# Substitutions in a minibinder against a bacterial GxxExxY protein

Target, a bacterial GxxExxY protein: MTELIYKDLSYKITGLIFEIDNIIGHGQSEKVYGDMFEKLLQREKITYKREVYFPIKVEGQLIKKCFFDFLINDKIIIELKANDINYKQVCSQLFKYLKTSNKKLGLIYRFTKGGVRTKRIPLFD

Starting binder, 64 residues: VDRKNLSKKQKLFLKEDREYAAMVKQLAEDYKERAAAAGDEGARDKVRYKVVDDEDFLLRLVEQ

The binder's first helix lies along a helical face of the target that includes Tyr11, Thr14, Gly15, Phe18 and Asn22. It also reaches the target's strand at Thr118 to Pro122 and its terminal loops at Thr2, Leu4 and Phe124. The binder's third helix meets another target helix around Lys88, Cys91 and Phe95.

All structures and binding outcomes here come from computational prediction, not measurement. Each mutant is made from the incumbent, the best design so far, and its substitutions are carried forward only if it ranks higher.

## V24L

Binder Val24, in the first helix, only grazes target Phe18 and Thr118. The prediction makes V24L a loser for binding the target. Leu24 rests against target Thr14, while farther along the helix binder Tyr31 loses its packing against target Asn22. The longer side chain may shift how the helix sits.

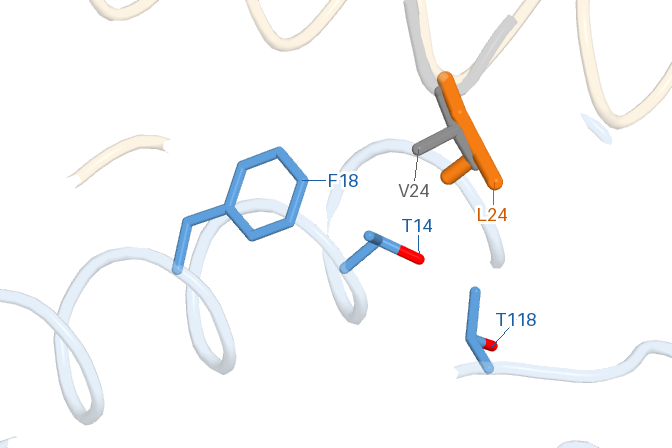
V24L is shown with the old side chain in gray, the new one in orange, and target Thr14, Phe18 and Thr118 in blue. Dashes in these pictures mark polar contacts in a single prediction; the description keeps to bonds found in a majority of the models.

## Y31V and F57D

Binder Tyr31, in the first helix, packs against and hydrogen-bonds to target Asn22, and binder Phe57, in the third, lies against target Lys88 and Cys91. In this mutant, the binder's predicted hold on the target is essentially unchanged. Val31 has no persistent contact, while Asp57 forms a salt bridge with target Lys88. The charge pair may offset the lost contacts, or neither ring may contribute much in this background.

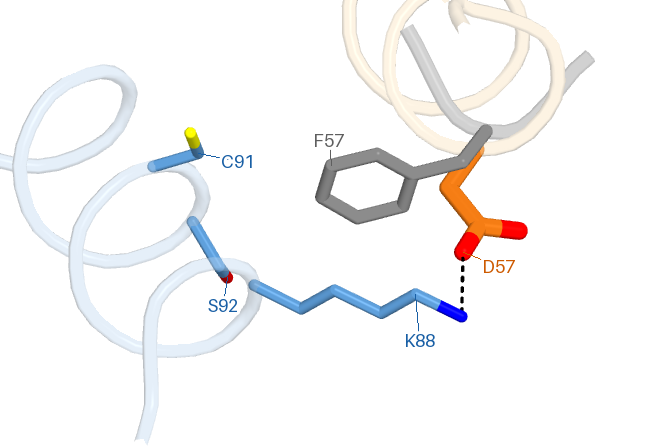
F57D is shown with target Lys88, Cys91 and Ser92.

## L12E and K15E

In the binder's first helix, Leu12 touches target Phe124, and Lys15 touches target Met1 and Thr2, hydrogen-bonding to the latter. The mutant is classed by the prediction as affinity-preserving. Glu12 still meets Phe124, and Glu15 keeps both packing and a hydrogen bond with Thr2. These contacts with the target's terminal loops seem to tolerate a change of charge.

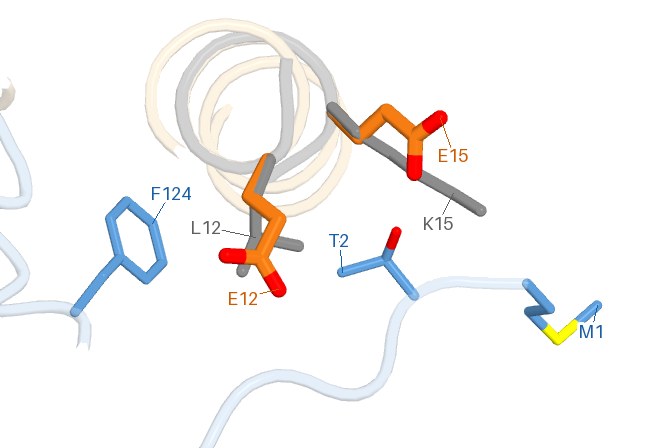
L12E and K15E are shown with target Met1, Thr2 and Phe124.

## R48K

Binder Arg48, in the loop before the binder's strand, lightly brushes target Gly114 and Val116. Once R48K is introduced, the design is predicted to bind neither more tightly nor more weakly. Lys48 makes a backbone-to-backbone hydrogen bond with Val116. Such a bond needs no particular side chain, and the positive charge is conserved, which may explain the tolerance.

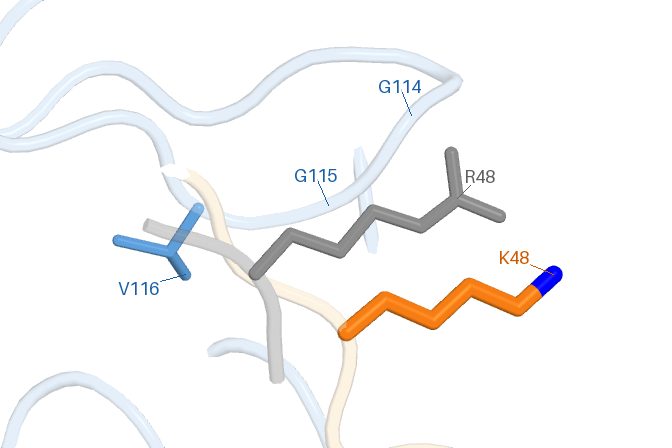
R48K is shown with target Gly114, Gly115 and Val116.

## F13L

Binder Phe13, in the first helix, sits against target Pro122 and Phe124. For the F13L mutant, the computed strength of binding persists. Leu13 reaches both partners, suggesting that an aliphatic side chain covers this nonpolar patch about as well as a ring.

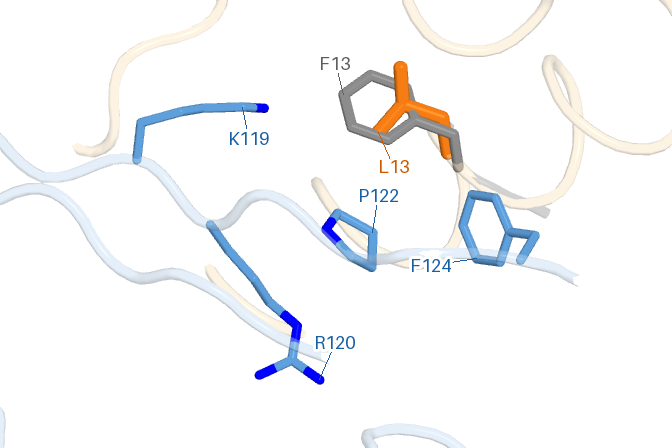
F13L is shown with target Lys119, Arg120, Pro122 and Phe124.

## A28V

Binder Ala28, in the first helix, makes marginal contact with target Phe18. The prediction rates A28V as neutral for binding the target. Val28 packs against Phe18, and binder Arg48 gains contact with target Gly114. There appears to be room for a slightly larger residue, but little reward for filling it.

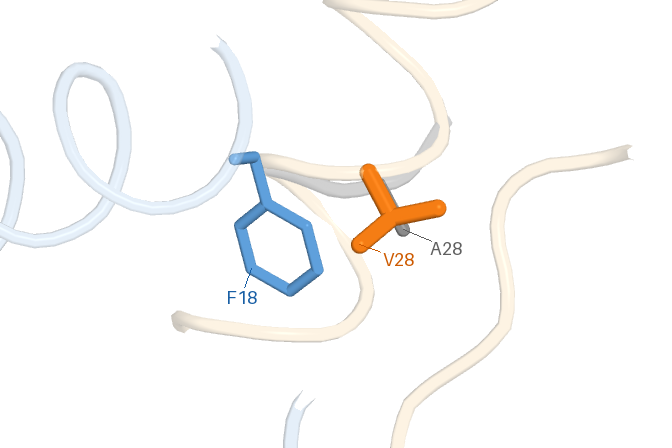
A28V is shown with target Phe18.

## M23R and F57A

Binder Met23, in the first helix, lies on target Ser10 and Tyr11, while binder Phe57 covers target Lys88 and Cys91. In this mutant, the binder's modelled hold on the target is weaker. Arg23 retains only Tyr11, Ala57 has no lasting contact, and binder Asp30 loses its hydrogen bond to Tyr11. New hydrogen bonds from binder Asp40 and Lys46 to target Asn22 do not make up the difference. Reduced packing on two helices is a plausible cause, though neither substitution is isolated.

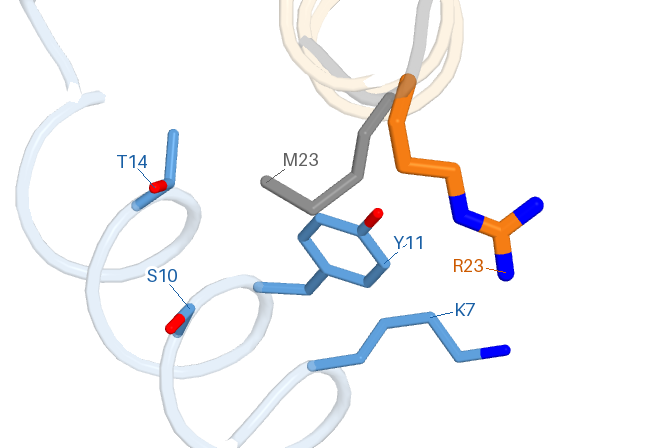
M23R is shown with target Lys7, Ser10, Tyr11 and Thr14.

## R48S

Binder Arg48, the loop residue that skims target Gly114 and Val116, is replaced by a small, uncharged serine. R48S is computed to be affinity-preserving. Ser48 makes only glancing contact with target Val116, Arg117 and Thr118. Together with R48K, this suggests that neither length nor charge matters much here.

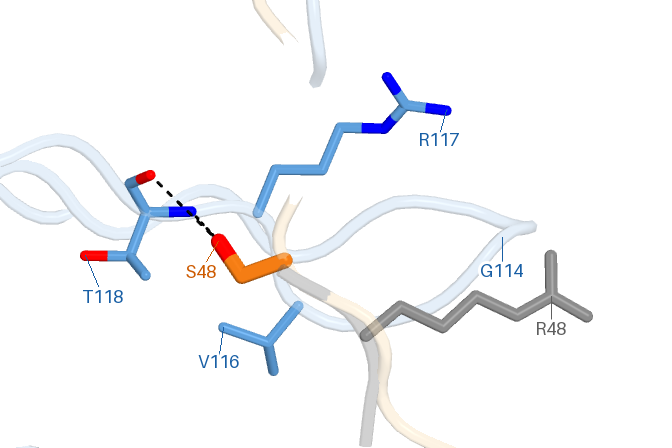
R48S is shown with target Gly114, Val116, Arg117 and Thr118.

## K46R

Binder Lys46, in the second helix, has no consistent contact with the target. Once K46R is introduced, the design becomes a tighter binder in the prediction, and it takes over as the incumbent. Arg46 hydrogen-bonds to both the side chain and the backbone of target Asn22. Binder Asp40 gains a hydrogen bond to that asparagine, binder Val47 packs against it, and binder Tyr31 reaches target Phe18. The guanidinium group offers more hydrogen-bond donors than lysine's amine and probably helps organize a polar network around Asn22.

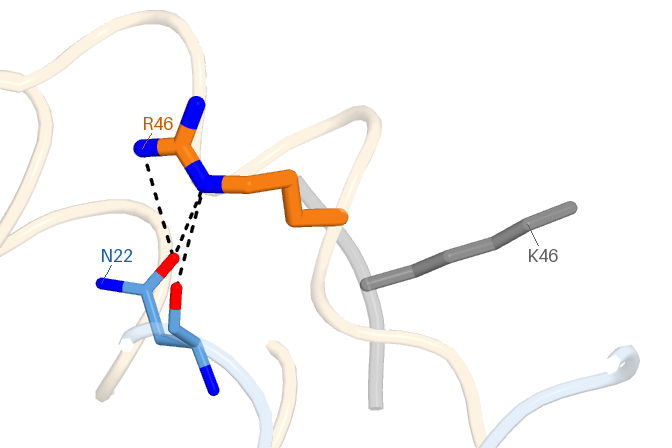
K46R is shown with target Asn22, with the old binder laid onto the new pose.

## K15R

In the incumbent, binder Lys15 rests against target Thr2. For the K15R mutant, the predicted strength of binding holds steady. Arg15 scarcely reaches Thr2. As in the mutant containing Glu15, this peripheral position seems to have little influence.

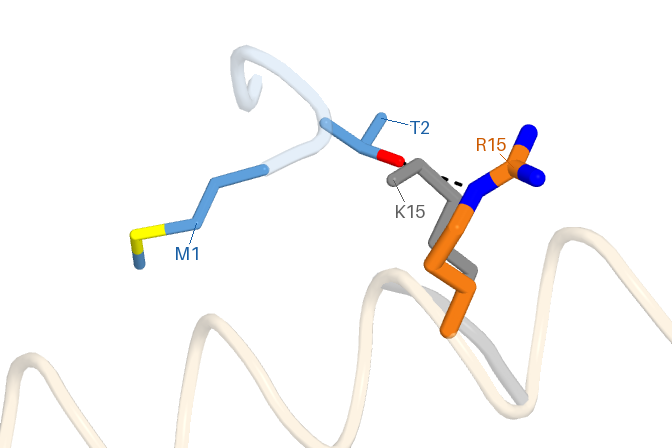
K15R is shown with target Met1 and Thr2.

## Y20E and L58V

Binder Tyr20, in the first helix, packs against target Leu107, Thr118, Lys119 and Arg120 and hydrogen-bonds to Thr118. Binder Leu58, in the third helix, touches target Cys91 and Lys119. The pair Y20E and L58V is a predicted loser for binding the target.

Glu20 keeps only Arg120, with which it forms a salt bridge, and Val58 makes no stable contact. Binder Lys50 also loses its backbone hydrogen bond with target Thr118. A charge pair apparently cannot replace broad packing on the target's strands, although the loss cannot be divided between the two substitutions.

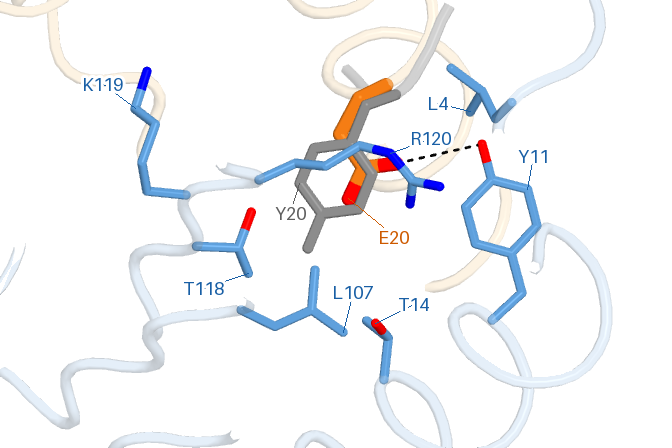
Y20E is shown with target Leu4, Tyr11, Thr14, Leu107, Thr118, Lys119 and Arg120.

## V52F

Binder Val52, just past the binder's strand, touches target Tyr87 and hydrogen-bonds through its backbone to target Thr118 and Lys119. In the V52F mutant, the binder's computed hold on the target is about the same. Phe52 keeps all these interactions and finds no new partner, so the backbone may matter more here than side-chain size.

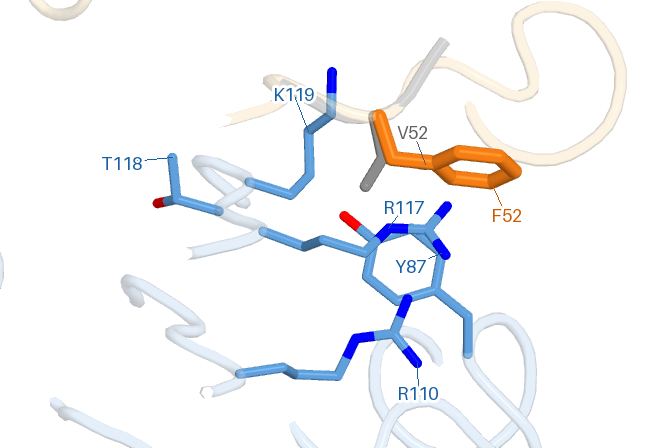
V52F is shown with target Tyr87, Arg110, Arg117, Thr118 and Lys119.

## D40E

Binder Asp40, in a loop, hydrogen-bonds to target Asn22. D40E is classed by the prediction as affinity-lowering. Glu40 has no persistent target contact, binder Arg46 loses both hydrogen bonds to Asn22, and binder Arg48 loses one to the backbone of target Lys113. Because the charge is conserved, the likely cause is geometry: one extra methylene seems enough to disrupt the network.

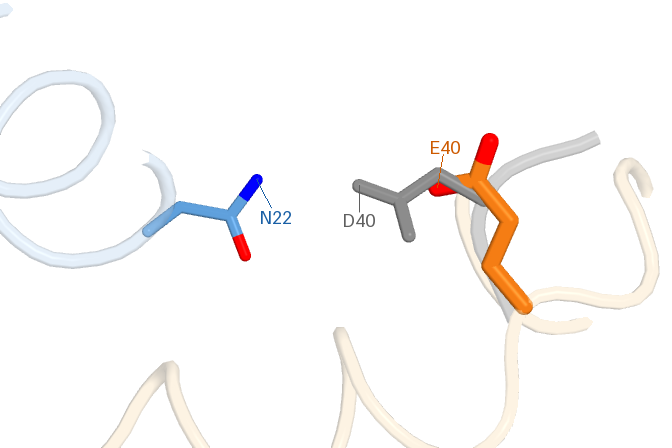
D40E is shown with target Asn22.

## L27Y and Y31H

In the binder's first helix, Leu27 lies across target Tyr11, Thr14, Gly15 and Phe18. Binder Tyr31 packs against target Phe18, Glu19 and Asn22, with a hydrogen bond to Asn22. Once L27Y and Y31H are introduced, the design is expected to become a weaker binder.

Tyr27 lacks the Thr14 contact, His31 only grazes Asn22, and binder Asp40 and Arg46 each lose a hydrogen bond to Asn22. A bulky ring at position 27 may push the helices apart, and the shorter histidine may give Asn22 less support. The earlier neutral mutant containing Val31 cautions against blaming the loss of Tyr31 alone.

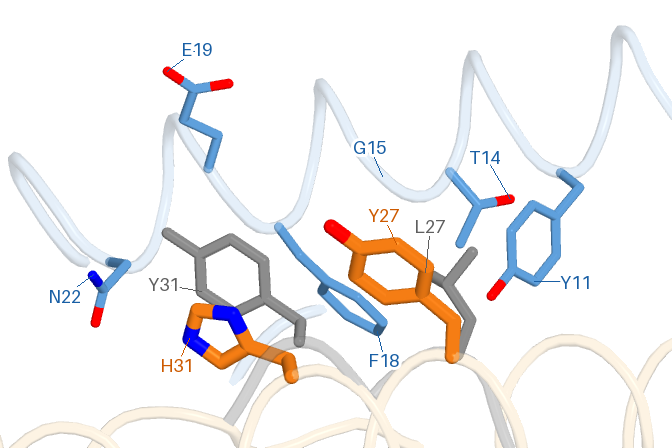
L27Y and Y31H are shown with target Tyr11, Thr14, Gly15, Phe18, Glu19 and Asn22.

## L27A

Binder Leu27, which spans target Tyr11, Thr14, Gly15 and Phe18, is replaced by alanine. For the L27A mutant, the predicted strength of binding grows, and it becomes the incumbent, retaining K46R. Ala27 still touches Tyr11, Thr14 and Phe18. Binder Val24, Asp30 and Tyr49 gain packing against target Thr14, Tyr11 and Val116, respectively, although binder Arg46 loses its bond to the backbone of target Asn22. A small side chain probably lets the helices settle closer, which also fits the poorer result with Tyr27.

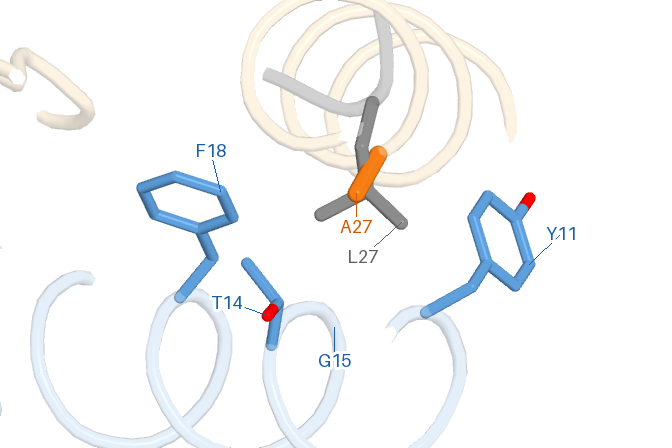
L27A is shown with target Tyr11, Thr14, Gly15 and Phe18.

## A21R and L58M

Binder Ala21, in the first helix, has no regular target contact, while binder Leu58 touches target Cys91 and Lys119. The prediction makes this pair a winner for binding the target, and both substitutions are kept. Arg21 likewise has no lasting contact, and Met58 keeps Lys119 while exchanging Cys91 for target Ile121. Binder Val51 and Val52 gain packing against target Thr118 and Lys119, respectively. Flexible methionine may fit the target's strand better, but an indirect contribution from Arg21 cannot be excluded.

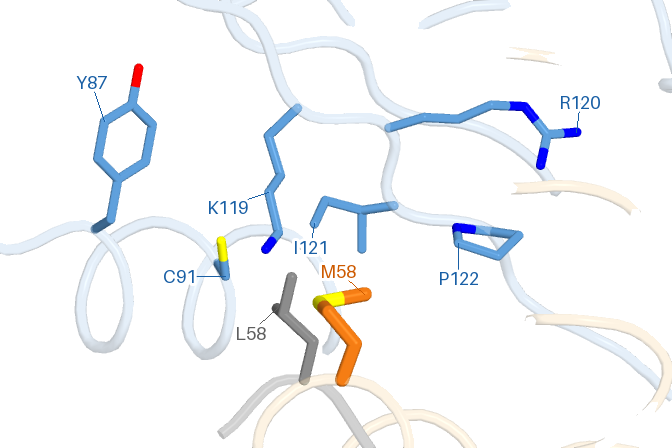
L58M is shown with target Tyr87, Cys91, Lys119, Arg120, Ile121 and Pro122.

## The design with A21R, L27A, K46R and L58M

The best design of the series carries these four substitutions and ranks far above the starting binder in predicted binding, with a confidently modelled interface.

Final sequence: VDRKNLSKKQKLFLKEDREYRAMVKQAAEDYKERAAAAGDEGARDRVRYKVVDDEDFMLRLVEQ

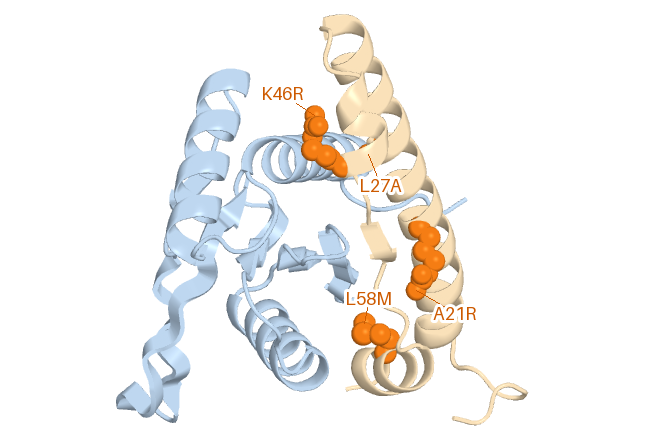
The whole final complex is shown with the target in pale blue, the binder in pale orange and the side chains that differ from the start as orange spheres.

## What the target wants from a binder

The predictions favor a first helix that fits closely against target Tyr11, Thr14 and Phe18, with alanine at binder position 27 and valine rather than leucine at 24. Around target Asn22, they favor a precisely spaced polar pair, binder Arg46 and Asp40, with Tyr31 alongside.

Along the target's strand from Val116 to Ile121, the preferred design makes backbone hydrogen bonds through binder positions 48, 50 and 52 and packs with aromatic Tyr20 and long, nonpolar Met58. Binder Met23 and Phe57 add hydrophobic cover on the target's helices. The evidence for positions 20, 23, 31, 57 and 58 comes only from paired substitutions.

Binder positions 12, 13, 15, 28, 48 and 52 tolerate the replacements tried, without predicted gain. The predictions disfavor added bulk at 24 and a longer acid at 40. With less certainty about individual causes, they also disfavor a ring at 27 and the pairing of a charged residue at 20 or 23 with a shortened side chain on the third helix.